# Recognising a strand edge and a helical face on HypA

HypA, a hydrogenase maturation factor from Chloroflexota, posed a mixed chemical problem. A strand edge offered backbone hydrogen bonds, while the nonpolar patches beside it lay among charged side chains. A 90-residue minibinder had to suit both surfaces. All structures and binding outcomes here were computed, and none was measured.

Target: MTIARSIIDIAIAAAEKAGARRVTRVNVIAGELRGIIPLQLTYCFGLMAENTIASGAQLGLEIVPVSGKCRRCDETFVVKEYRYICPKCQSEDVQTVSGTELRVKDIEVE

Starting binder: GPNDPNRIRPNPDGGAPVVDAGEDDEMTAIYILEDNIDLLLTKPPELAASTRAVYLAGREENLSRLSPEHRKRYLATGEEFDRVFRKKVQ

Folding the sequences together gives this model.
Amino acid sequence: MTIARSIIDIAIAAAEKAGARRVTRVNVIAGELRGIIPLQLTYCFGLMAENTIASGAQLGLEIVPVSGKCRRCDETFVVKEYRYICPKCQSEDVQTVSGTELRVKDIEVE
Amino acid sequence: GPNDPNRIRPNPDGGAPVVDAGEDDEMTAIYILEDNIDLLLTKPPELAASTRAVYLAGREENLSRLSPEHRKRYLATGEEFDRVFRKKVQ
Repeated sequence: MTIARSIIDIAIAAAEKAGARRVTRVNVIAGELRGIIPLQLTYCFGLMAENTIASGAQLGLEIVPVSGKCRRCDETFVVKEYRYICPKCQSEDVQTVSGTELRVKDIEVE
Repeated sequence: GPNDPNRIRPNPDGGAPVVDAGEDDEMTAIYILEDNIDLLLTKPPELAASTRAVYLAGREENLSRLSPEHRKRYLATGEEFDRVFRKKVQ
């Protein structure tokens, strides 16, 4: 509920600033580790958009995979199956460097 | 396409954050977990296992970033998730 409202507010503000009449699509980038279920966010988005200039807008959701950086050898890699193990040196000393994003990438308007 | 005049970027440097860093970002973790509980309550039981997998995947990252107060609330919400999940899959 709450993040869907924040997404709608950002989209409407951007559309209004651009002089647009209607929002037709909102594209969101969400990190895998945020725990967002696309079906649920899409449903909540549709409800929150009602009676706004975003009514009927499509939600585009891009999930960013988890990636890590090995603190021992600086190797950057996609974390598979949430196994934080460097594929180069097998160190478990890994810093998460992607997978926690949550932002509105862009919107489509009329 | 990226040249579409009807495509607007709210922030030119990779998009507008849904929340600012700090307390609002911490509350987002709790709100997302609450939405996953709502999914368990309202959607068919075959979605329960994948919903739990998503929650568990993010749990340690969220706990590492939360203040003590928000961590306590997040853990309590996680206990509620577990209760609802168990009822859903019985």

The binder's opening loop ran along target L102 to V109, and its first two helices lay against target I3 and the stretch from L33 to Q40. Each design was made from and compared with the reference, the best binder so far. Substitution positions always belong to the binder.

## The strand edge and the second helix

The first design changed R to E at position 7, where arginine formed salt bridges with target D106 and E108, and A to K at position 16, whose backbone bonded to target V104. Against the reference, predicted binding was far weaker. No reliable pose emerged, and repulsion between glutamate and the two target acids was a plausible contributor.

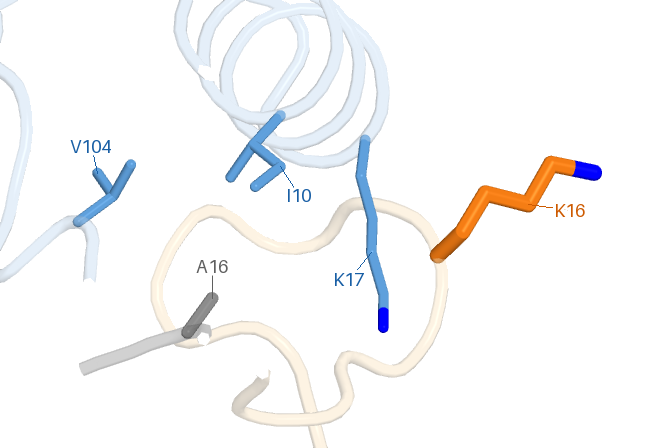
A to K at position 16, overlaid on the reference pose, with the old side chain gray, the new one orange, and target I10, K17 and V104 blue. Dashes in these pictures mark polar contacts in a single prediction; the description keeps to bonds found in a majority of the models.

E to P at position 61 replaced a contact with target L33 and T100, while R to L at position 65 removed a like charge near target R34. This variant was predicted to bind much less tightly. It could not be placed with confidence, perhaps because proline disrupted the second helix.

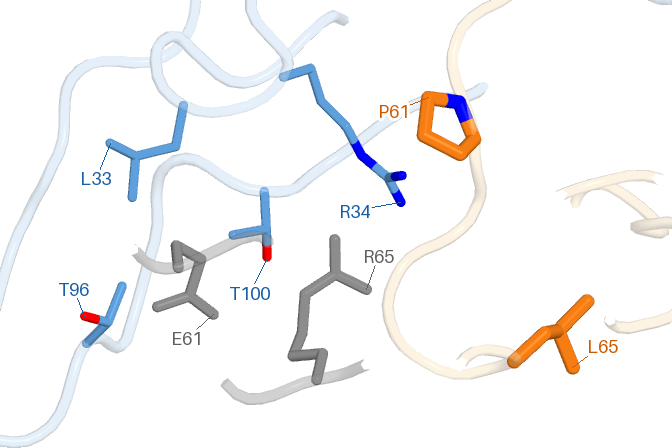
E to P at position 61 and R to L at position 65, on the reference pose near target L33, R34 and T100.

P to V at position 17 altered a residue grazing target I10, L102 and R103, and T to V at position 77 altered one without steady contact. Predicted affinity stayed about level. The pose shifted: binder V17 met target A18, I107 and V109, while binder N6 lost target V109. The loop apparently found a comparable alignment along the strand.

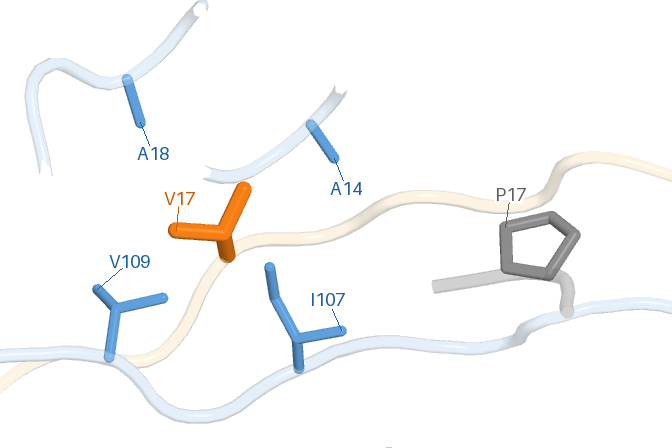
P to V at position 17, in the new pose beside target A18, I107 and V109.

## The nonpolar contacts

L to K at position 39, which lay against target I37 and Q40, accompanied E to Q at position 61, beside target L33 and T100. Given these substitutions, the model expected greatly diminished binding. The pose became uncertain, possibly because a charge had replaced nonpolar packing.

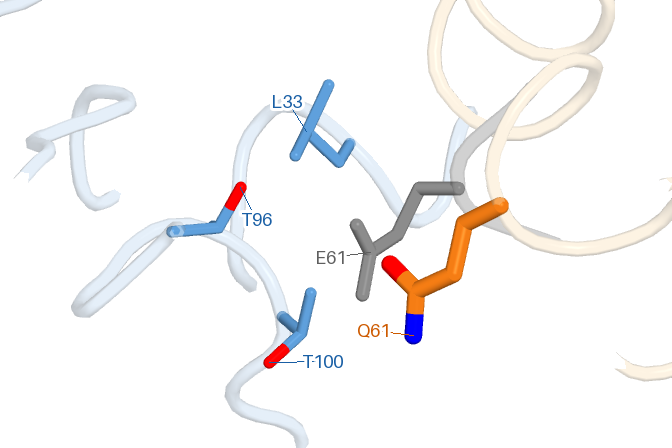
E to Q at position 61, on the reference pose near target L33, T96 and T100.

I to T at position 8 changed a residue nestled against target A18, I107 and V109, and A to R at position 57 changed one touching target Y82. The pair yielded a far looser predicted grip. No dependable pose remained; either the smaller, polar threonine or the bulky arginine could have spoiled the fit.

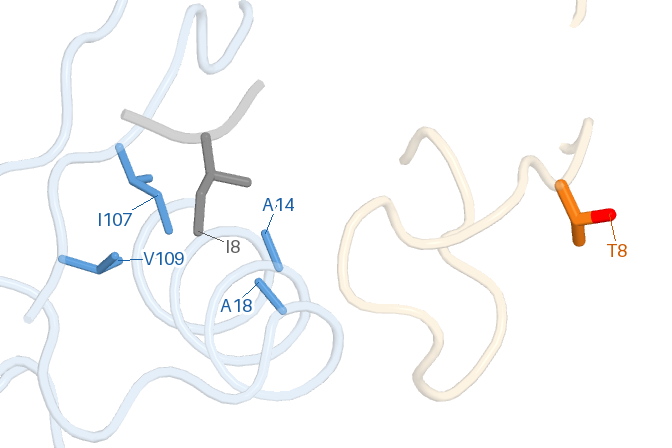
I to T at position 8, on the reference pose near target A18, I107 and V109.

Next came A to R at position 16, the backbone partner of target V104, and V to E at position 54, which touched target G35 and I37. Computed binding strength seemed much lower than the reference's. The binder found no convincing placement, perhaps reflecting the cost of a carboxylate against a nonpolar patch.

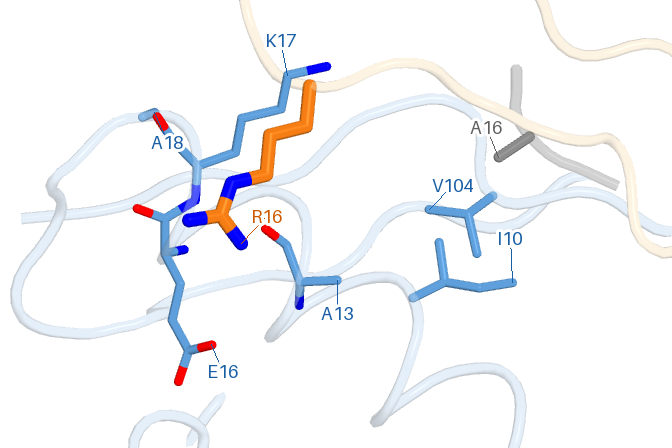
A to R at position 16, on the reference pose near target I10, K17 and V104.

I to R at position 32 replaced a residue among target I3, R34, G35 and I36, while N to D at position 62 changed one skimming target L33. Against the reference, modelled binding was far weaker. The pose was unresolved, and arginine may have both disturbed packing and repelled target R34.

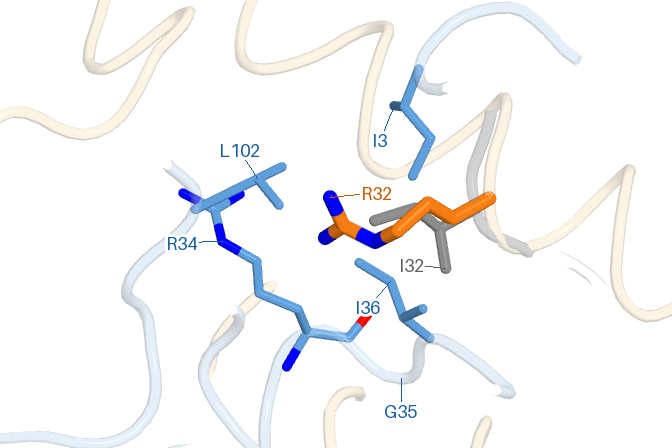
I to R at position 32, on the reference pose near target I3, R34 and I36.

I to F at position 8, facing target A18, I107 and V109, was paired with L to N at position 39, facing target I37 and Q40. The prediction suggested much less tight binding. Without a trustworthy pose, crowding by phenylalanine and loss of the leucine's nonpolar surface both remained possible causes.

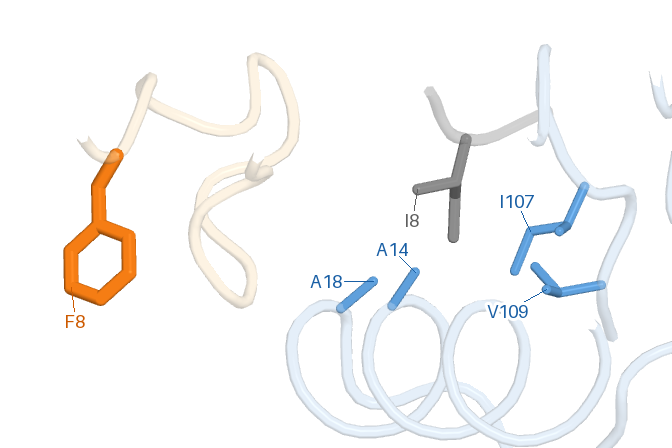
I to F at position 8, on the reference pose near target A14, A18, I107 and V109.

A to W at position 16, bonded to target V104, came with V to R at position 18, which touched target I7, L102 and R103. Predicted affinity was roughly unchanged. The tryptophan covered target I10, A14, V104, D106 and I107, while the arginine lay near target R34. Binder V19 took over the former valine's packing, which probably helped compensate. The starting binder remained the reference.

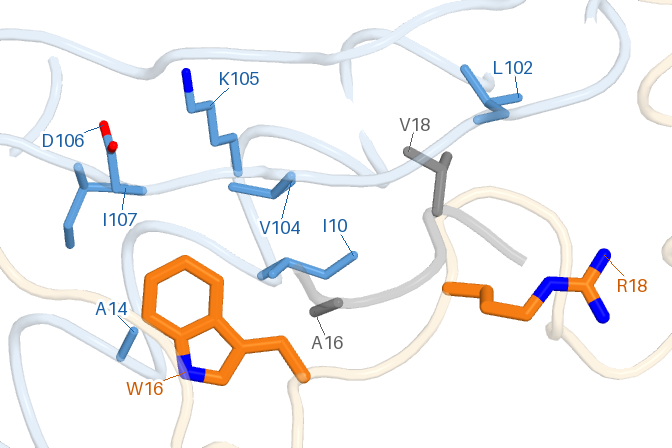
A to W at position 16 and V to R at position 18, with target I10, A14, L102, V104 and I107.

## The first helix and its surroundings

D to P at position 24 changed a loop residue without steady contact, and D to E at position 38 lengthened one that only brushed target Q40. Given this pair, the model expected greatly improved binding, and the design became the reference.

In a shifted pose, binder E38 formed a salt bridge with target R5 and rested against target M48. Binder L39 now lay among target Y43, C44, L47 and M48, while the proline just grazed target R34. Glutamate's extra reach may have favored this arrangement, and proline may have stiffened the approach to the first helix, but neither effect was isolated.

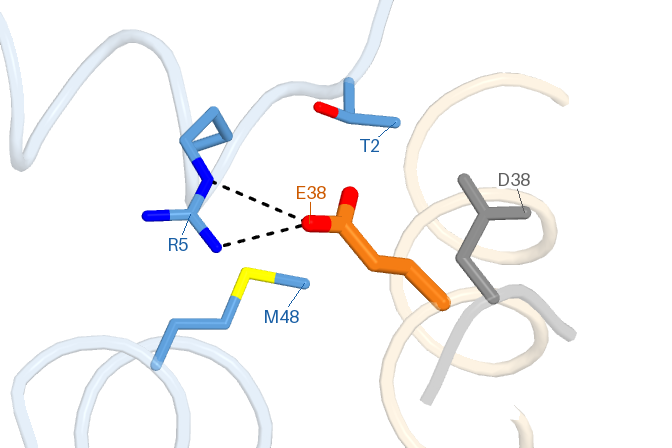
D to E at position 38, in the new pose beside target T2, R5 and M48.

D to F at position 20, in faint contact with target M1, accompanied S to V at position 50, hydrogen-bonded to target Y43. The resulting binder was predicted to grip about as firmly and was not retained. Phenylalanine leaned on target M1, and valine touched target Y43 without the bond, so added packing may have offset a polar loss.

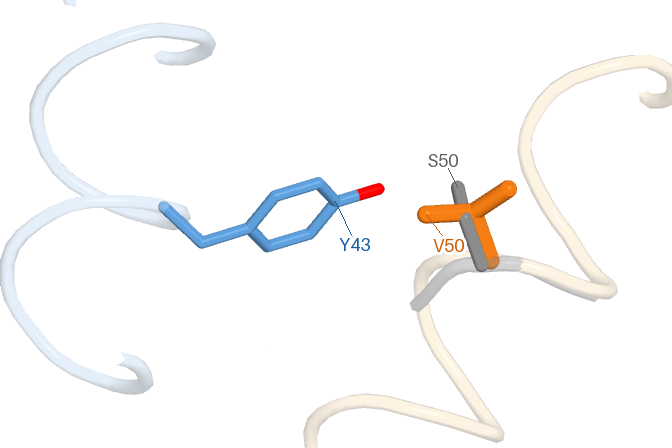
S to V at position 50, beside target Y43.

V to L at position 18 enlarged a residue touching target I3, I7, L102 and R103, and L to F at position 39 enlarged one against target Y43, C44, L47 and M48. Modelled binding strength seemed far lower. The new leucine reached target S6 and I10 but left I3, and phenylalanine lacked the target Y43 contact. Hydrogen bonds to target T2 and R34 also vanished, suggesting that extra bulk disturbed the first helix's seating.

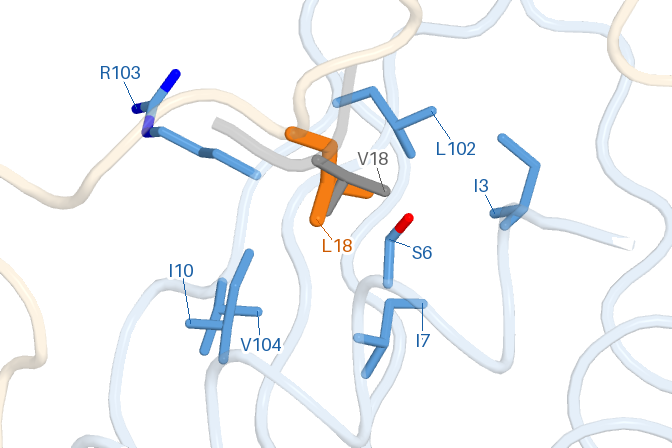
V to L at position 18, among target S6, I7, I10, L102 and R103.

A to G at position 16, opposite target V104, was combined with L to K at position 39, in the patch around target L47. Against the reference, computed binding was much weaker. No pose was secure. Glycine may have loosened the loop, and lysine probably suited the nonpolar patch poorly.

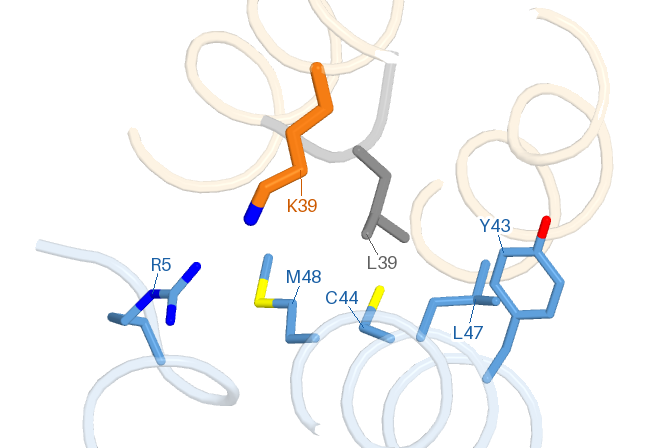
L to K at position 39, on the reference pose near target Y43, C44, L47 and M48.

## The surface around the target's arginines

D to Y at position 25, against target L33 and R34, came with V to I at position 54, against target Q40 and Y43. Predicted affinity rose, and this design became the reference. Both residues kept their partners, with tyrosine adding target T100 and isoleucine adding target L39. Binder R65 also gained hydrogen bonds to target Y82 and the E32 backbone. Together, the larger side chains seemed to fill the interface more fully.

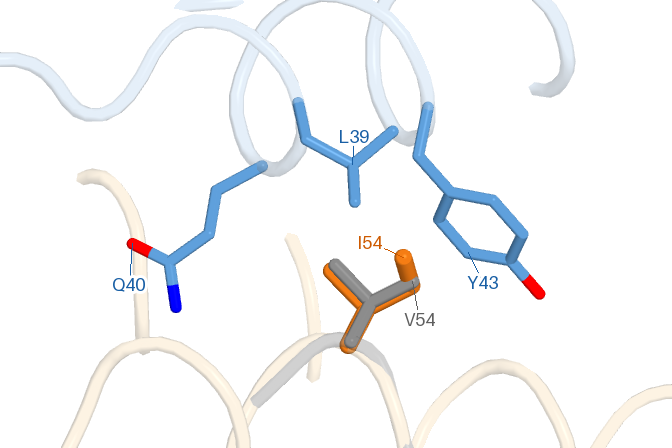
V to I at position 54, beside target L39, Q40 and Y43.

D to Y at position 20, scarcely touching target M1, joined T to D at position 28, which bonded to target R34 and touched target I36. Given these substitutions, the model expected sharply diminished binding. Tyrosine met target M1, T2 and I3, and aspartate formed a salt bridge with target R34 but left I36. The cost of stripping water from the carboxylate may have outweighed these gains.

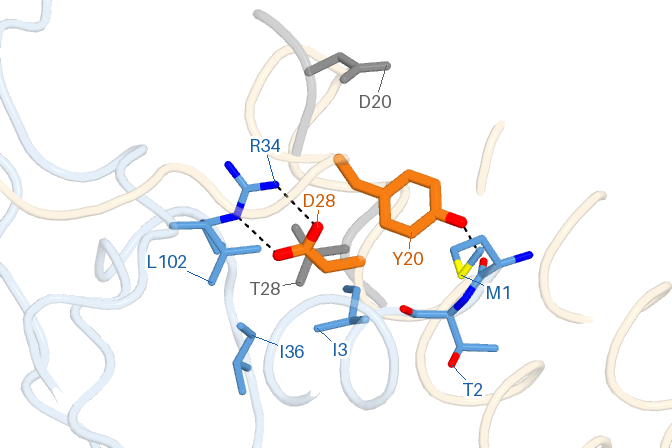
T to D at position 28 and D to Y at position 20, with target M1, T2, I3, R34 and I36.

E to Y at position 23 changed a residue at the fringe of target R34, and Y to E at position 25 removed a ring lying on target L33, R34 and T100. This yielded a much weaker predicted grip. The pose shifted, with the new tyrosine making no steady contact and the new glutamate pairing with target R34. That salt bridge apparently could not replace the lost packing.

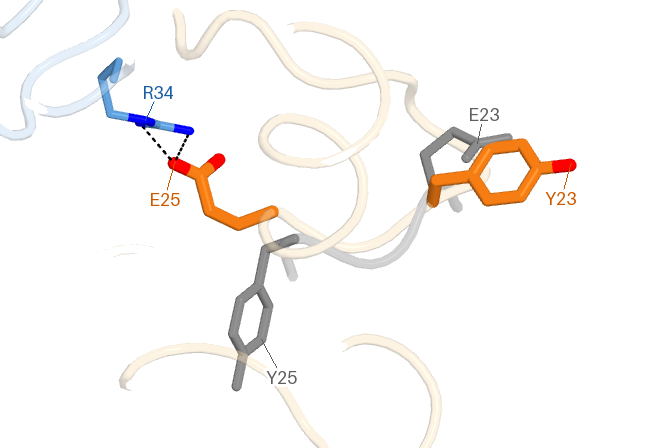
Y to E at position 25 and E to Y at position 23, in the new pose with target R34.

E to Y at position 23, near target R34, was also paired with E to L at position 38, the partner of target R5 and M48. Computed binding strength seemed far below the reference's. No reliable pose emerged. Loss of the salt bridge was a likely cause, although the tyrosine could not be excluded.

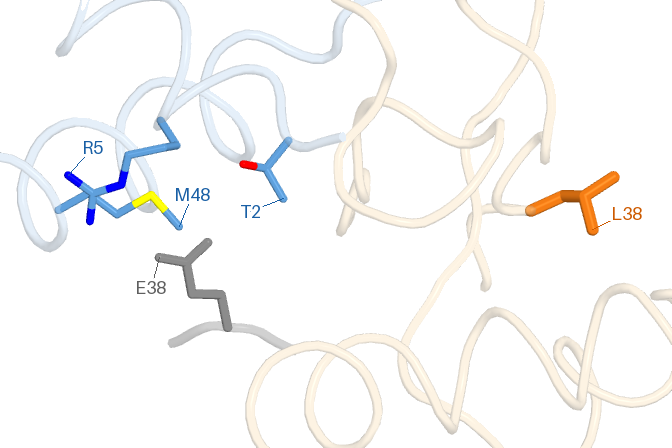
E to L at position 38, on the reference pose near target T2, R5 and M48.

## The whole interface

The best design carried D to P at position 24, D to Y at position 25, D to E at position 38 and V to I at position 54. Its pose was confidently modelled, and its predicted binding far exceeded the starting binder's.

Best binder: GPNDPNRIRPNPDGGAPVVDAGEPYEMTAIYILEDNIELLLTKPPELAASTRAIYLAGREENLSRLSPEHRKRYLATGEEFDRVFRKKVQ

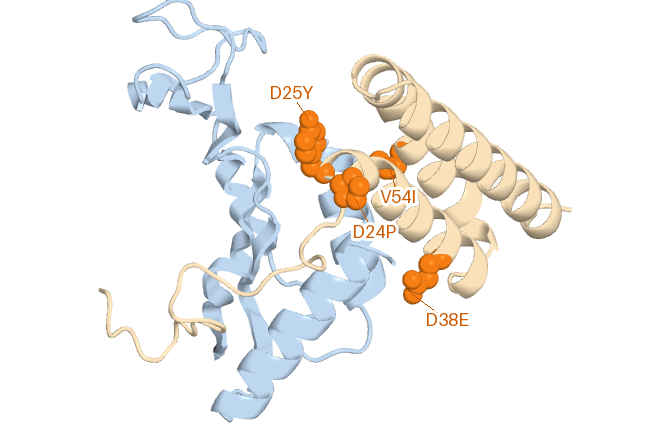
The final complex, with the target pale blue, the binder pale orange and the substituted side chains as orange spheres.

Along the target strand, the predictions favored backbone pairing through binder N6, I8, A16 and V18, with aliphatic side chains at positions 8 and 18 and a positive residue at 7 facing target D106 and E108. In and beside the helices, they favored proline at 24 together with glutamate at 38, and an aromatic ring at 25 together with isoleucine at 54. The best binder also kept nonpolar I32 and L39, a neutral hydrogen-bonding T28, and D35, which bonded to the start of the target's first helix.

Designs that put charges at positions 28, 32, 39 or 54, replaced binder I8 or L39, reversed the charge at 7, removed the acid at 38 or placed proline in the second helix were all disfavored, though each carried a second substitution. Overall, the predictions favored snug nonpolar packing, and a new salt bridge did not by itself make a better design.